Biochemist: The target is a bacterial TonB-dependent receptor plug domain-containing protein, and the binder is a 94-residue minibinder.

Target sequence: MRYFLTVLICLSVLTTSVAQDNKENSKEPTKKELKKLAKQRAKRIKAEAEAKKFNEFRIDINAPTVAQAIRQYLGAARVQGNNVILRDRSSMNTGSPYAVWDVDGAVRDTPPAGLDLTTIRYVKVLRSLSETNKYGFIGGAGVIVIKTALTYKE

Starting binder: SLHHMSKPEREIIRILVRLAKRIMKEDLRELLRIFEDDPKILRDIRDSIDEIEGAESAAELAYVASEVLKRLTRLVKRRSPEKFSEFKEVMMSV

The predicted pose of the binder on its target:
């Protein structure tokens, strides 16, 4: 196809004709207004495309990592490689900054390998001391709870 | 305003904008092949496709397409000047 500039020229001619009509009867959009509108619509299209990536449990089953698959649950938390940092600063002073994973009751300090993303039914991010206390010391940086179809009850 | 144009004229303009978008996006997708080895150029091309898709009027599409052409021209000249003739052949052929 090799018509990008040609189509642009044709559009410019078309918009010139429409602008002449508009000068007689109404206000035409400024270049600044066109820029703002174009940016808002591009952002909306990207947001709609992103939203379609998630299944009914808000899981992106095509994501390369579990952290990315559950990103709707993470809010502003940082994702670093396969790990999640639930607290923003290293001012925690001890241990790993990475969230610990509780997958169907199996607690681990590394992201779950081989987890079938299509089986995830429930995700809960535990941030507060009262929520993480039952995990002891290893829950100090926060805990990500995942229940699959194996353990999840509605 | 739209009151100066008949209903068939407004619909024809909408069809023309839709066709223009299709042609422009096809040309941008051709650039993905040419610049497959430069992630920064590839990202800008993908962003440009989204910007073209988002335009909803002839005036908006003309503005957006003009900005895309300028931005990609600068980027290609800076990062991959050896491929600029291929870029021109896709984007600036008549």
């Amino acid at each position: 196809m090799r018509y990008f500039l040609t189509v642009l020229i044709c559009l410019s001619v078309l918009t010139t004709s429409v602008a002449q009509d508009n000068k007689e009867n109404s206000k035409e959009p400024t270049k600044k207004e066109l820029k703002k509108l174009a940016k808002q619509r591009a952002k909306r299209i990207k947001a709609e495309a992103e939203a379609k990536k998630f299944n009914e449990f808000r899981i992106d089953i095509n994501a390369p990592t579990v952290a990315q698959a559950i990103r709707q649950y993470l809010g502003a938390a940082r994702v670093q490689g396969n790990n999640v940092i639930l607290r923003d600063r290293s001012s925690m002073n001890t241990g790993s900054p990475y969230a610990v994973w509780d997958v169907d009751g199996a607690v681990r300090d590394t992201p779950p390998a081989g987890l079938d993303l299509t089986t995830i039914r429930y995700v809960k991010v535990l941030r507060s001391l009262s929520e993480t206390n039952k995990y002891g010391f290893i829950g100090g940086a926060g805990v990500i709870v995942i229940k699959t179809a194996l353990t999840y009850k509605e | 305003s739209l009151h100066h144009m008949s209903k068939p004229e407004r619909e024809i303009i909408r069809i023309l904008v839709r066709l223009a978008k299709r042609i422009m996006k096809e040309d941008l997708r051709e650039l993905l092949r040419i610049f497959e080895d430069d992630p920064k150029i590839l990202r800008d091309i993908r962003d440009s496709i989204d910007e073209i898709e988002g335009a909803e009027s002839a005036a908006e599409l003309a503005y957006v397409a003009s900005e895309v052409l300028k931005r990609l021209t600068r980027l290609v000249k800076r990062r991959s000047p050896e491929k600029f003739s291929e870029f021109k052949e896709v984007m600036m052929s008549v």

How does the binder sit?

Structural biologist: All structures and outcomes here are inferred from computer predictions, not measured. The binder's first and third helices cradle a hydrophobic target helix, with Ile23, Met24, Leu28 and Leu61 covering target Phe4, Val7, Leu8 and Leu11 between them. Along a lysine- and arginine-rich target helix, binder Glu56 and Glu60 form salt bridges with Arg41, and Asp47 with Lys46. This design is our initial reference, the best so far against which a variant is compared.

Biochemist: What does Glu36→Trp + Ile45→Thr + Asp50→Asn do to the binder?

Structural biologist: It ranks about the same, so the reference stays. Binder positions 36 and 45 have no lasting target contact before or after. Asn50, in the second helix, rests on target Ile45, whereas the aspartate only grazed Lys46.

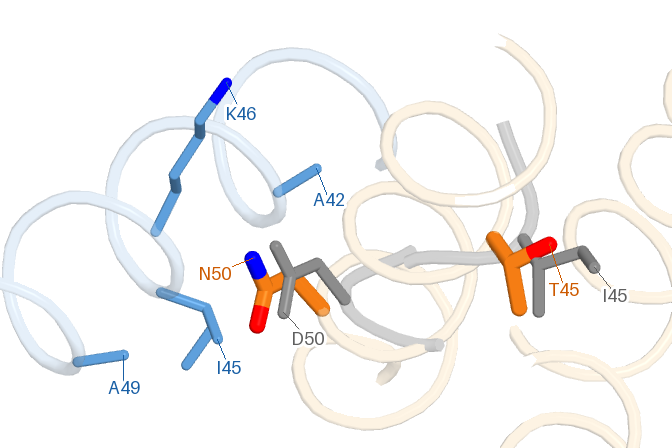
Asp50→Asn and Ile45→Thr with target Ile45 and Lys46, showing old side chains in gray, new ones in orange and target residues in blue. Throughout, dashed lines are the polar contacts of just the one model drawn; only those that persist from model to model count as bonds in the text.

Biochemist: And Ser1→Leu + Leu61→Tyr + Ala62→Val?

Structural biologist: That is computed to be unfavorable, with no reliable binding pose. Binder Leu61 lies against target Leu11, and Ala62 skims Leu8 and Leu11. Larger side chains may crowd this hydrophobic seam.

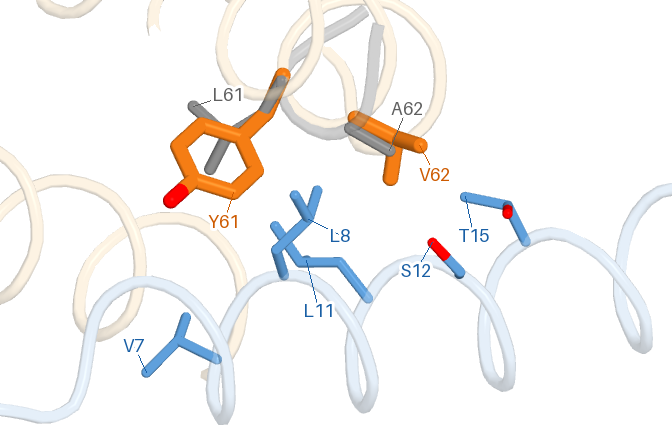
Ala62→Val and Leu61→Tyr, overlaid on the earlier pose, with target Leu8 and Leu11.

Biochemist: How about Met24→Tyr + Ala65→Leu + Met91→Trp?

Structural biologist: It ranks worse, and its placement is uncertain. All three original residues touch target Phe4, and Met24 also reaches Val7 and Leu8. Adding so much bulk around one ring probably overfills the space.

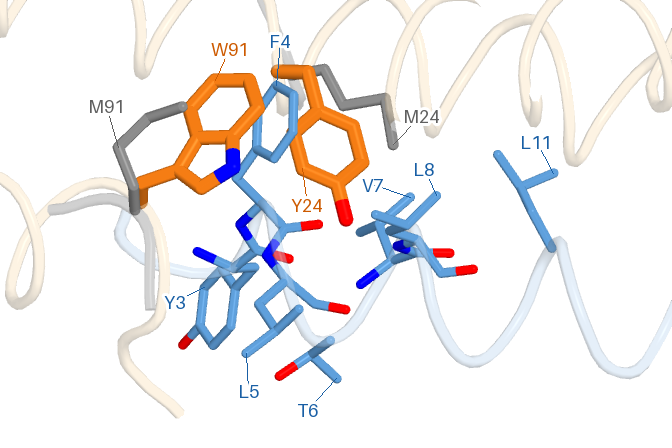
Met24→Tyr and Met91→Trp, overlaid on the earlier pose, with target Phe4, Val7 and Leu8.

Biochemist: What of Ala62→Val + Leu69→Pro + Met92→Pro?

Structural biologist: These swaps are expected to hurt, and no clear pose emerges. The original residues only brush the target's hydrophobic helix. Proline lacks the backbone amide hydrogen a helix needs, so Pro69 may distort the binder's third helix.

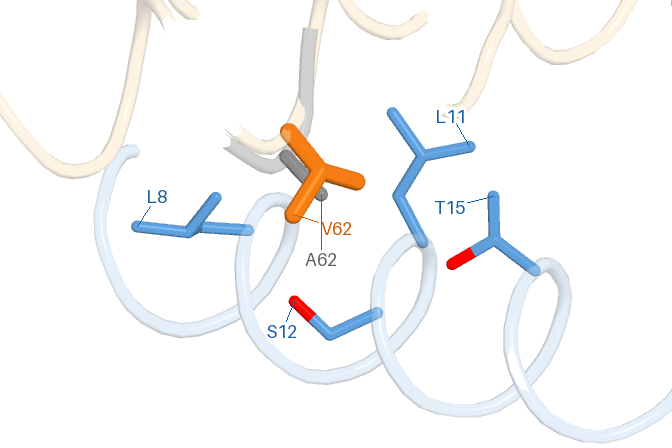
Ala62→Val with target Leu8, Leu11, Ser12 and Thr15.

Biochemist: Arg14→Glu + Leu42→Val + Ser85→Asp?

Structural biologist: The ranking is essentially unchanged, and the reference stands. None of these helical binder positions had a steady target contact. The variant's pose is too uncertain to interpret.

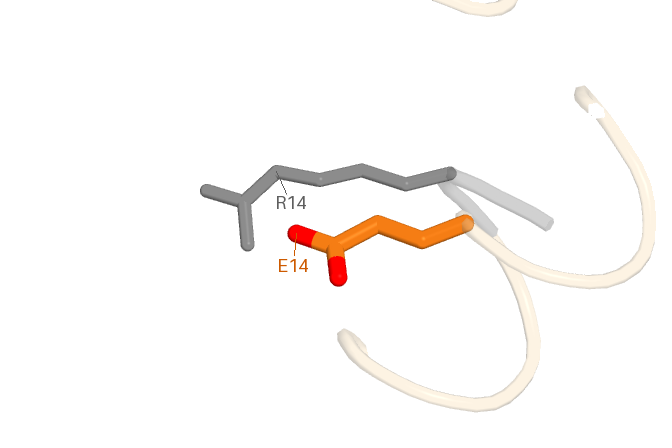
Arg14→Glu, with no target residue close enough to draw.

Biochemist: What happens with Asp50→Gln + Glu51→Val + Met91→Arg?

Structural biologist: The variant ranks worse and has no dependable pose. In the reference, binder Glu51 touches target Ala42, while Met91 lies on Phe4 and shares a backbone hydrogen bond with Leu5. Arginine there would put a charge on a greasy patch, one plausible cost.

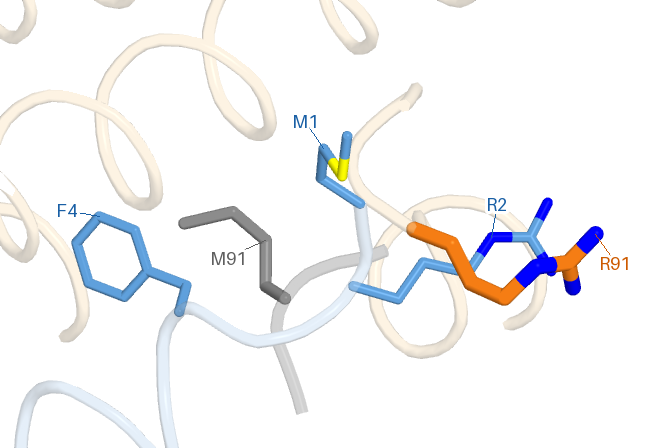
Met91→Arg, overlaid on the earlier pose, with target Met1, Arg2 and Phe4.

Biochemist: Take Asp27→Phe + Leu28→Glu + Ala58→Gly.

Structural biologist: The combination is computed to be unfavorable, leaving the pose unresolved. Binder Asp27 hydrogen-bonds to the backbone of target Tyr3 and Phe4, apparently capping the start of that helix, which phenylalanine cannot do. Glu28 also replaces a hydrophobic partner of Phe4 with a charge.

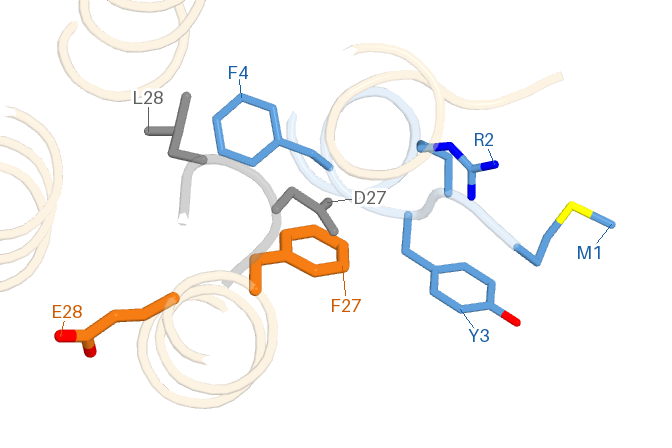
Asp27→Phe and Leu28→Glu with target Arg2, Tyr3 and Phe4.

Biochemist: And Ser1→Pro + Glu60→Phe + Leu61→His?

Structural biologist: They are expected to hurt, and the binder finds no convincing position. Phenylalanine cannot reproduce Glu60's salt bridge to target Arg41, and histidine is a more polar neighbor for target Leu11 than Leu61 is. Either could matter.

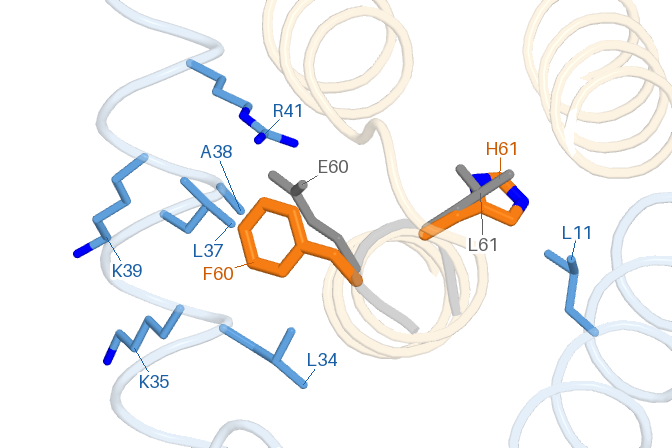
Glu60→Phe and Leu61→His, overlaid on the earlier pose, with target Leu11, Leu37 and Arg41.

Biochemist: How does Ile23→Lys + Met24→Arg + Glu60→Thr fare?

Structural biologist: It ranks worse, with no trustworthy pose. Binder Ile23 and Met24 cover target Tyr3, Phe4, Val7 and Leu8, where charges would likely be costly to bury. Thr60 also gives up the acid facing Arg41.

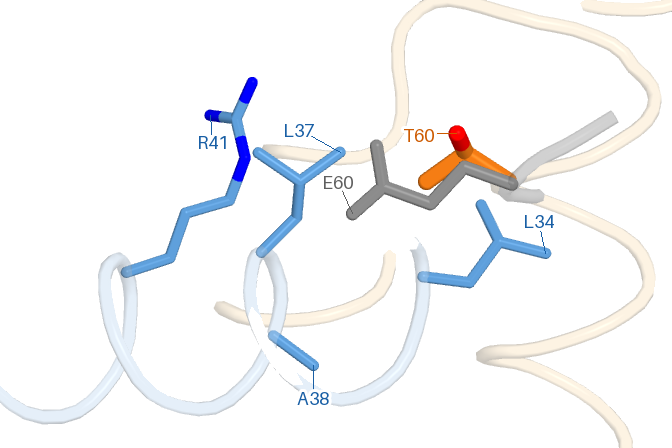
Glu60→Thr with target Leu37, Ala38 and Arg41.

Biochemist: What about Glu26→Met + Glu60→Asp + Glu89→Lys?

Structural biologist: That set is computed to be unfavorable, and its docking is doubtful. Asp60 keeps the charge but is a carbon shorter, perhaps too short to lie along target Leu37 and reach Arg41. Lys89, however, puts a positive charge where glutamate touched target Arg2, so the cause is unclear.

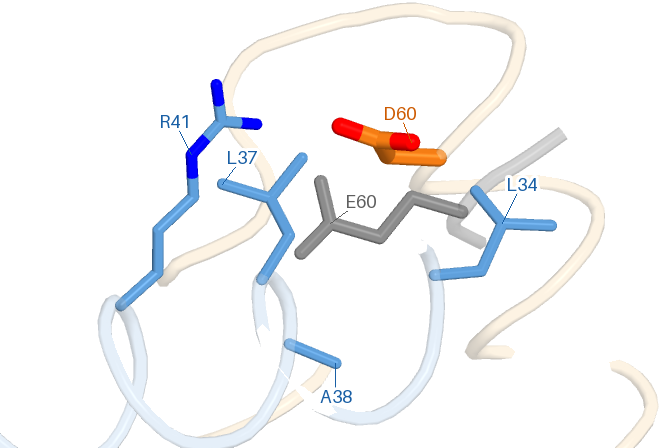
Glu60→Asp, overlaid on the earlier pose, with target Leu37, Ala38 and Arg41.

Biochemist: Glu36→Trp + Asp50→Asn + Val94→Leu?

Structural biologist: This ranks better and becomes the reference. Binder Trp36, in a loop, meets target Asn82, where glutamate had no steady partner. Asn50 lies on target Ile45 and Lys46, and Leu94 settles on Leu5, whereas valine only grazed Thr6. Trp36 and Asn50 made no net difference alongside Thr45 earlier, so the longer hydrophobic residue at the binder's tail may contribute, though it isn't isolated.

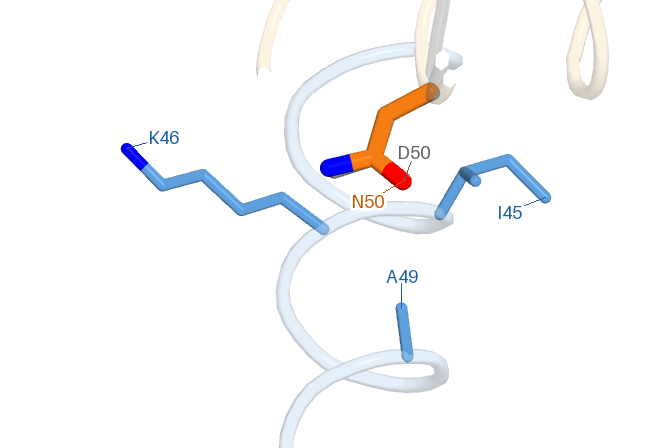
Asp50→Asn, with the old binder overlaid on the new pose, near target Ile45, Lys46 and Ala49.

Biochemist: What does Asp27→Leu do alone?

Structural biologist: It is expected to hurt, and the pose becomes unreliable. In the reference, binder Asp27 hydrogen-bonds to the backbone of target Arg2, Tyr3 and Phe4. Leucine has a similar shape but cannot accept hydrogen bonds. This single swap supports the capping idea, which also fits the phenylalanine variant.

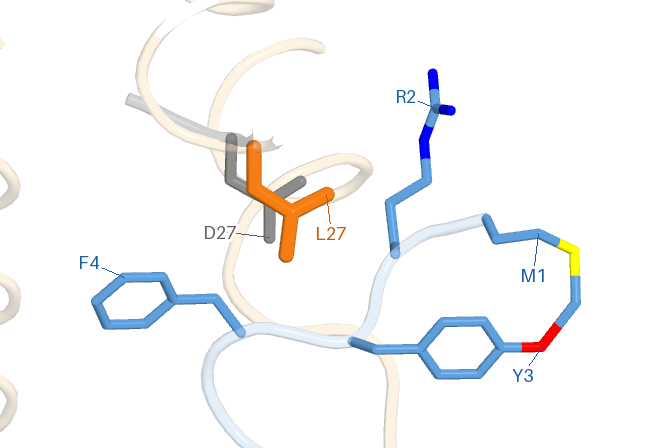
Asp27→Leu with target Arg2, Tyr3 and Phe4.

Biochemist: And Ala20→Thr + Glu56→Arg + Leu94→Tyr?

Structural biologist: The variant ranks worse, without a settled pose. Arg56 turns a binder loop's salt bridge with target Arg41 into likely repulsion. The other swaps add hydroxyl groups at hydrophobic contacts, Ala20 with target Leu11 and Leu94 with Leu5.

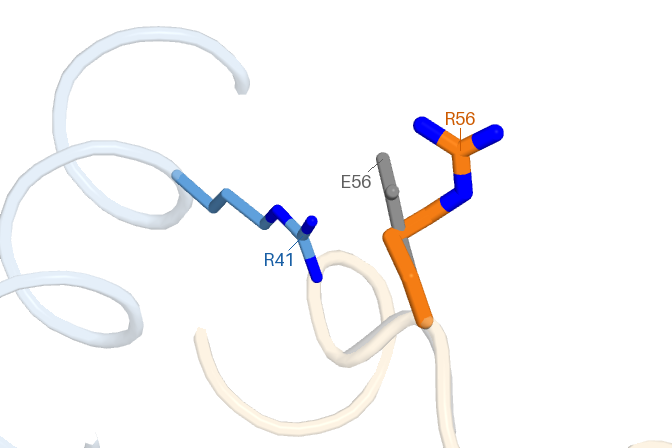
Glu56→Arg with target Arg41.

Biochemist: How about Leu32→Phe + Ala59→Leu + Glu60→Ser?

Structural biologist: They are computed to be unfavorable, and no firm pose results. Binder Leu32 and Ala59 touch target Asn62 and Thr15 respectively, and may lack room to grow. Serine loses the bridge to Arg41. Every Glu60 replacement so far ranks worse, though always in company with other swaps.

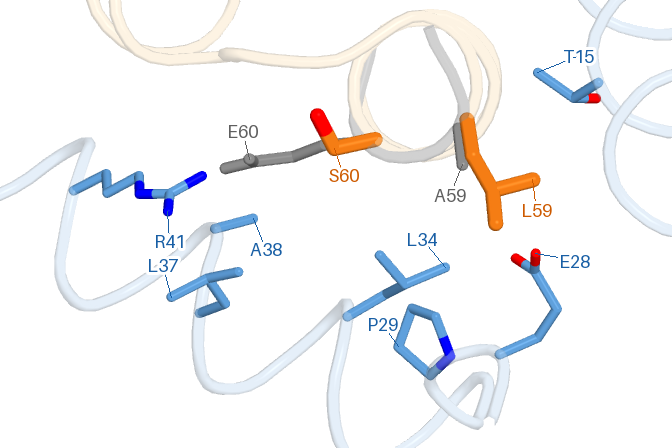
Glu60→Ser and Ala59→Leu, overlaid on the earlier pose, with target Thr15, Leu37 and Arg41.

Biochemist: What of Arg14→Glu + Leu42→Val + Glu82→Arg?

Structural biologist: These are expected to help, giving a new reference. Binder Val42 keeps the leucine's contact with target Pro64, while positions 14 and 82 stay off the interface. Elsewhere, binder Arg29 gains contact with target Ile61 and a hydrogen bond to Asn62, and Trp36 reaches Thr65. The smaller valine may let that target loop nestle closer, but no swap can take sole credit.

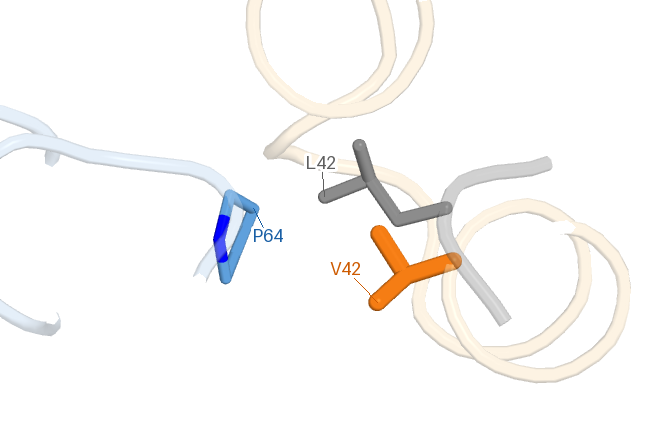
Leu42→Val with target Pro64.

Biochemist: Ala55→Gly?

Structural biologist: It ranks worse. The alanine, in a binder loop, has no steady target contact, and glycine only brushes target Arg41. Farther away, binder Arg29 loses target Ile61 and Asn62, and Leu32 loses Asn62. Glycine's flexibility may loosen the loop that positions the neighboring helices.

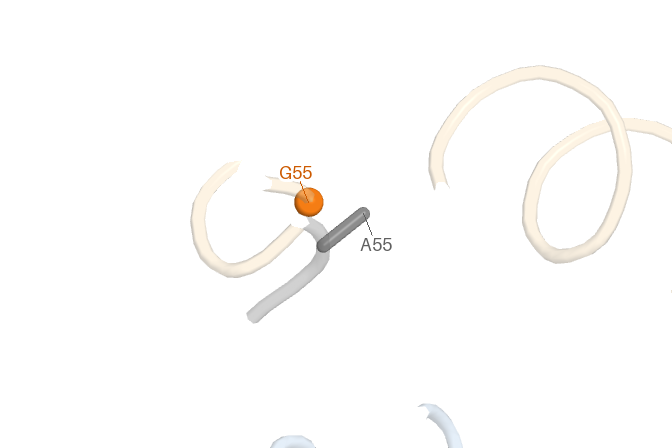
Ala55→Gly, with no target residue near enough to show.

Biochemist: And Ile45→Thr by itself?

Structural biologist: It is computed to be favorable and joins the reference. Neither side chain at this second-helix position holds a target contact. Binder Ala59 gains target Leu34 while Arg33 loses Gly114, which doesn't clearly explain the result. The same swap was in an earlier neutral set, so context may matter.

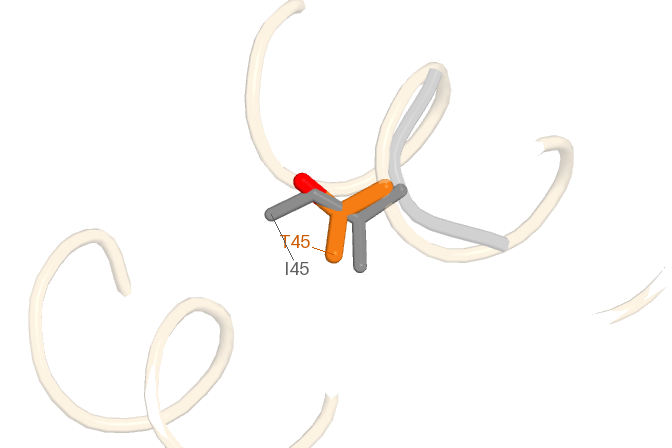
Ile45→Thr, with no target residue within drawing range.

Biochemist: What about Leu2→Pro + Ser80→Asp + Ser85→Asp?

Structural biologist: The variant ranks better and takes over as the reference. None of these positions has a lasting target contact before or after. Added negative charge might suit the target's basic helix, but the contacts offer no explanation.

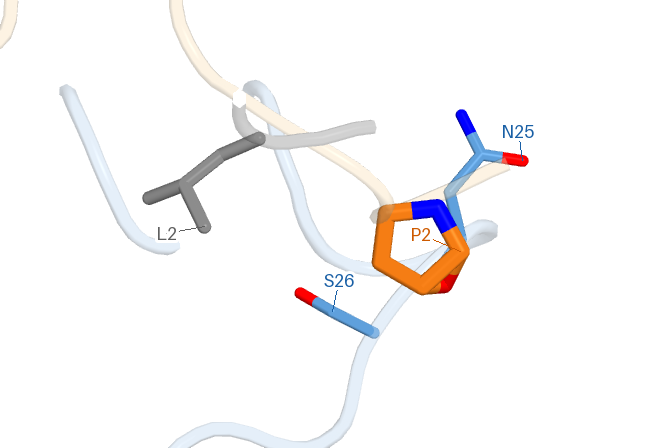
Leu2→Pro, with the old binder overlaid on the new pose, near target Asn25 and Ser26.

Biochemist: Which design is best overall?

Structural biologist: That one, which ranks far better than the start and has a confidently predicted interface. It carries Leu2→Pro + Arg14→Glu + Glu36→Trp + Leu42→Val + Ile45→Thr + Asp50→Asn + Ser80→Asp + Glu82→Arg + Ser85→Asp + Val94→Leu.

Final binder: SPHHMSKPEREIIEILVRLAKRIMKEDLRELLRIFWDDPKIVRDTRDSINEIEGAESAAELAYVASEVLKRLTRLVKRRDPRKFDEFKEVMMSL

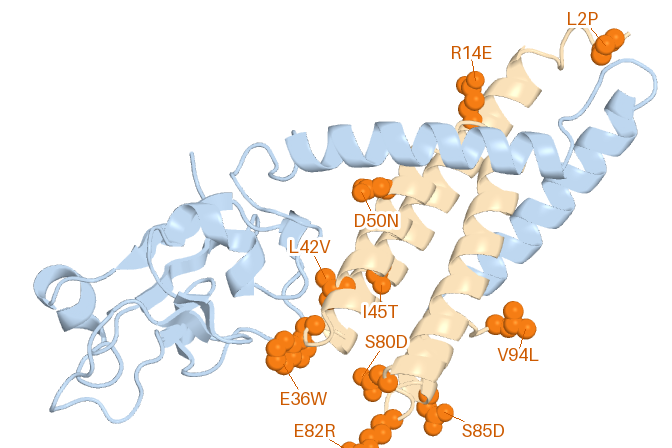
The final complex, with the target pale blue, the binder pale orange and side chains that differ from the start as orange spheres.

Biochemist: So what does this target want from a binder?

Structural biologist: The predictions favor covering three surfaces. The target's hydrophobic helix takes nonpolar side chains at binder positions 23, 24, 28, 61, 91 and 94, small ones at 62 and 65, and a hydrogen-bond acceptor, Asp27, at its start. The basic helix takes acids, with Glu56 and Glu60 facing target Arg41 and Asp47 facing Lys46, while binder Tyr63 lies across Leu34 and Ala38. The target loop from Asp60 to Thr65 takes packing from binder Leu32, Trp36 and Val42, and polar bonds from Arg29 and Arg46.

Single swaps argue against a hydrophobic residue at 27 and glycine at 55, and for threonine at 45. Less directly, the combined swaps suggest avoiding charge or extra bulk around target Phe4 and Leu11, proline within the binder's third helix, and shortening or removing the acids that face Arg41.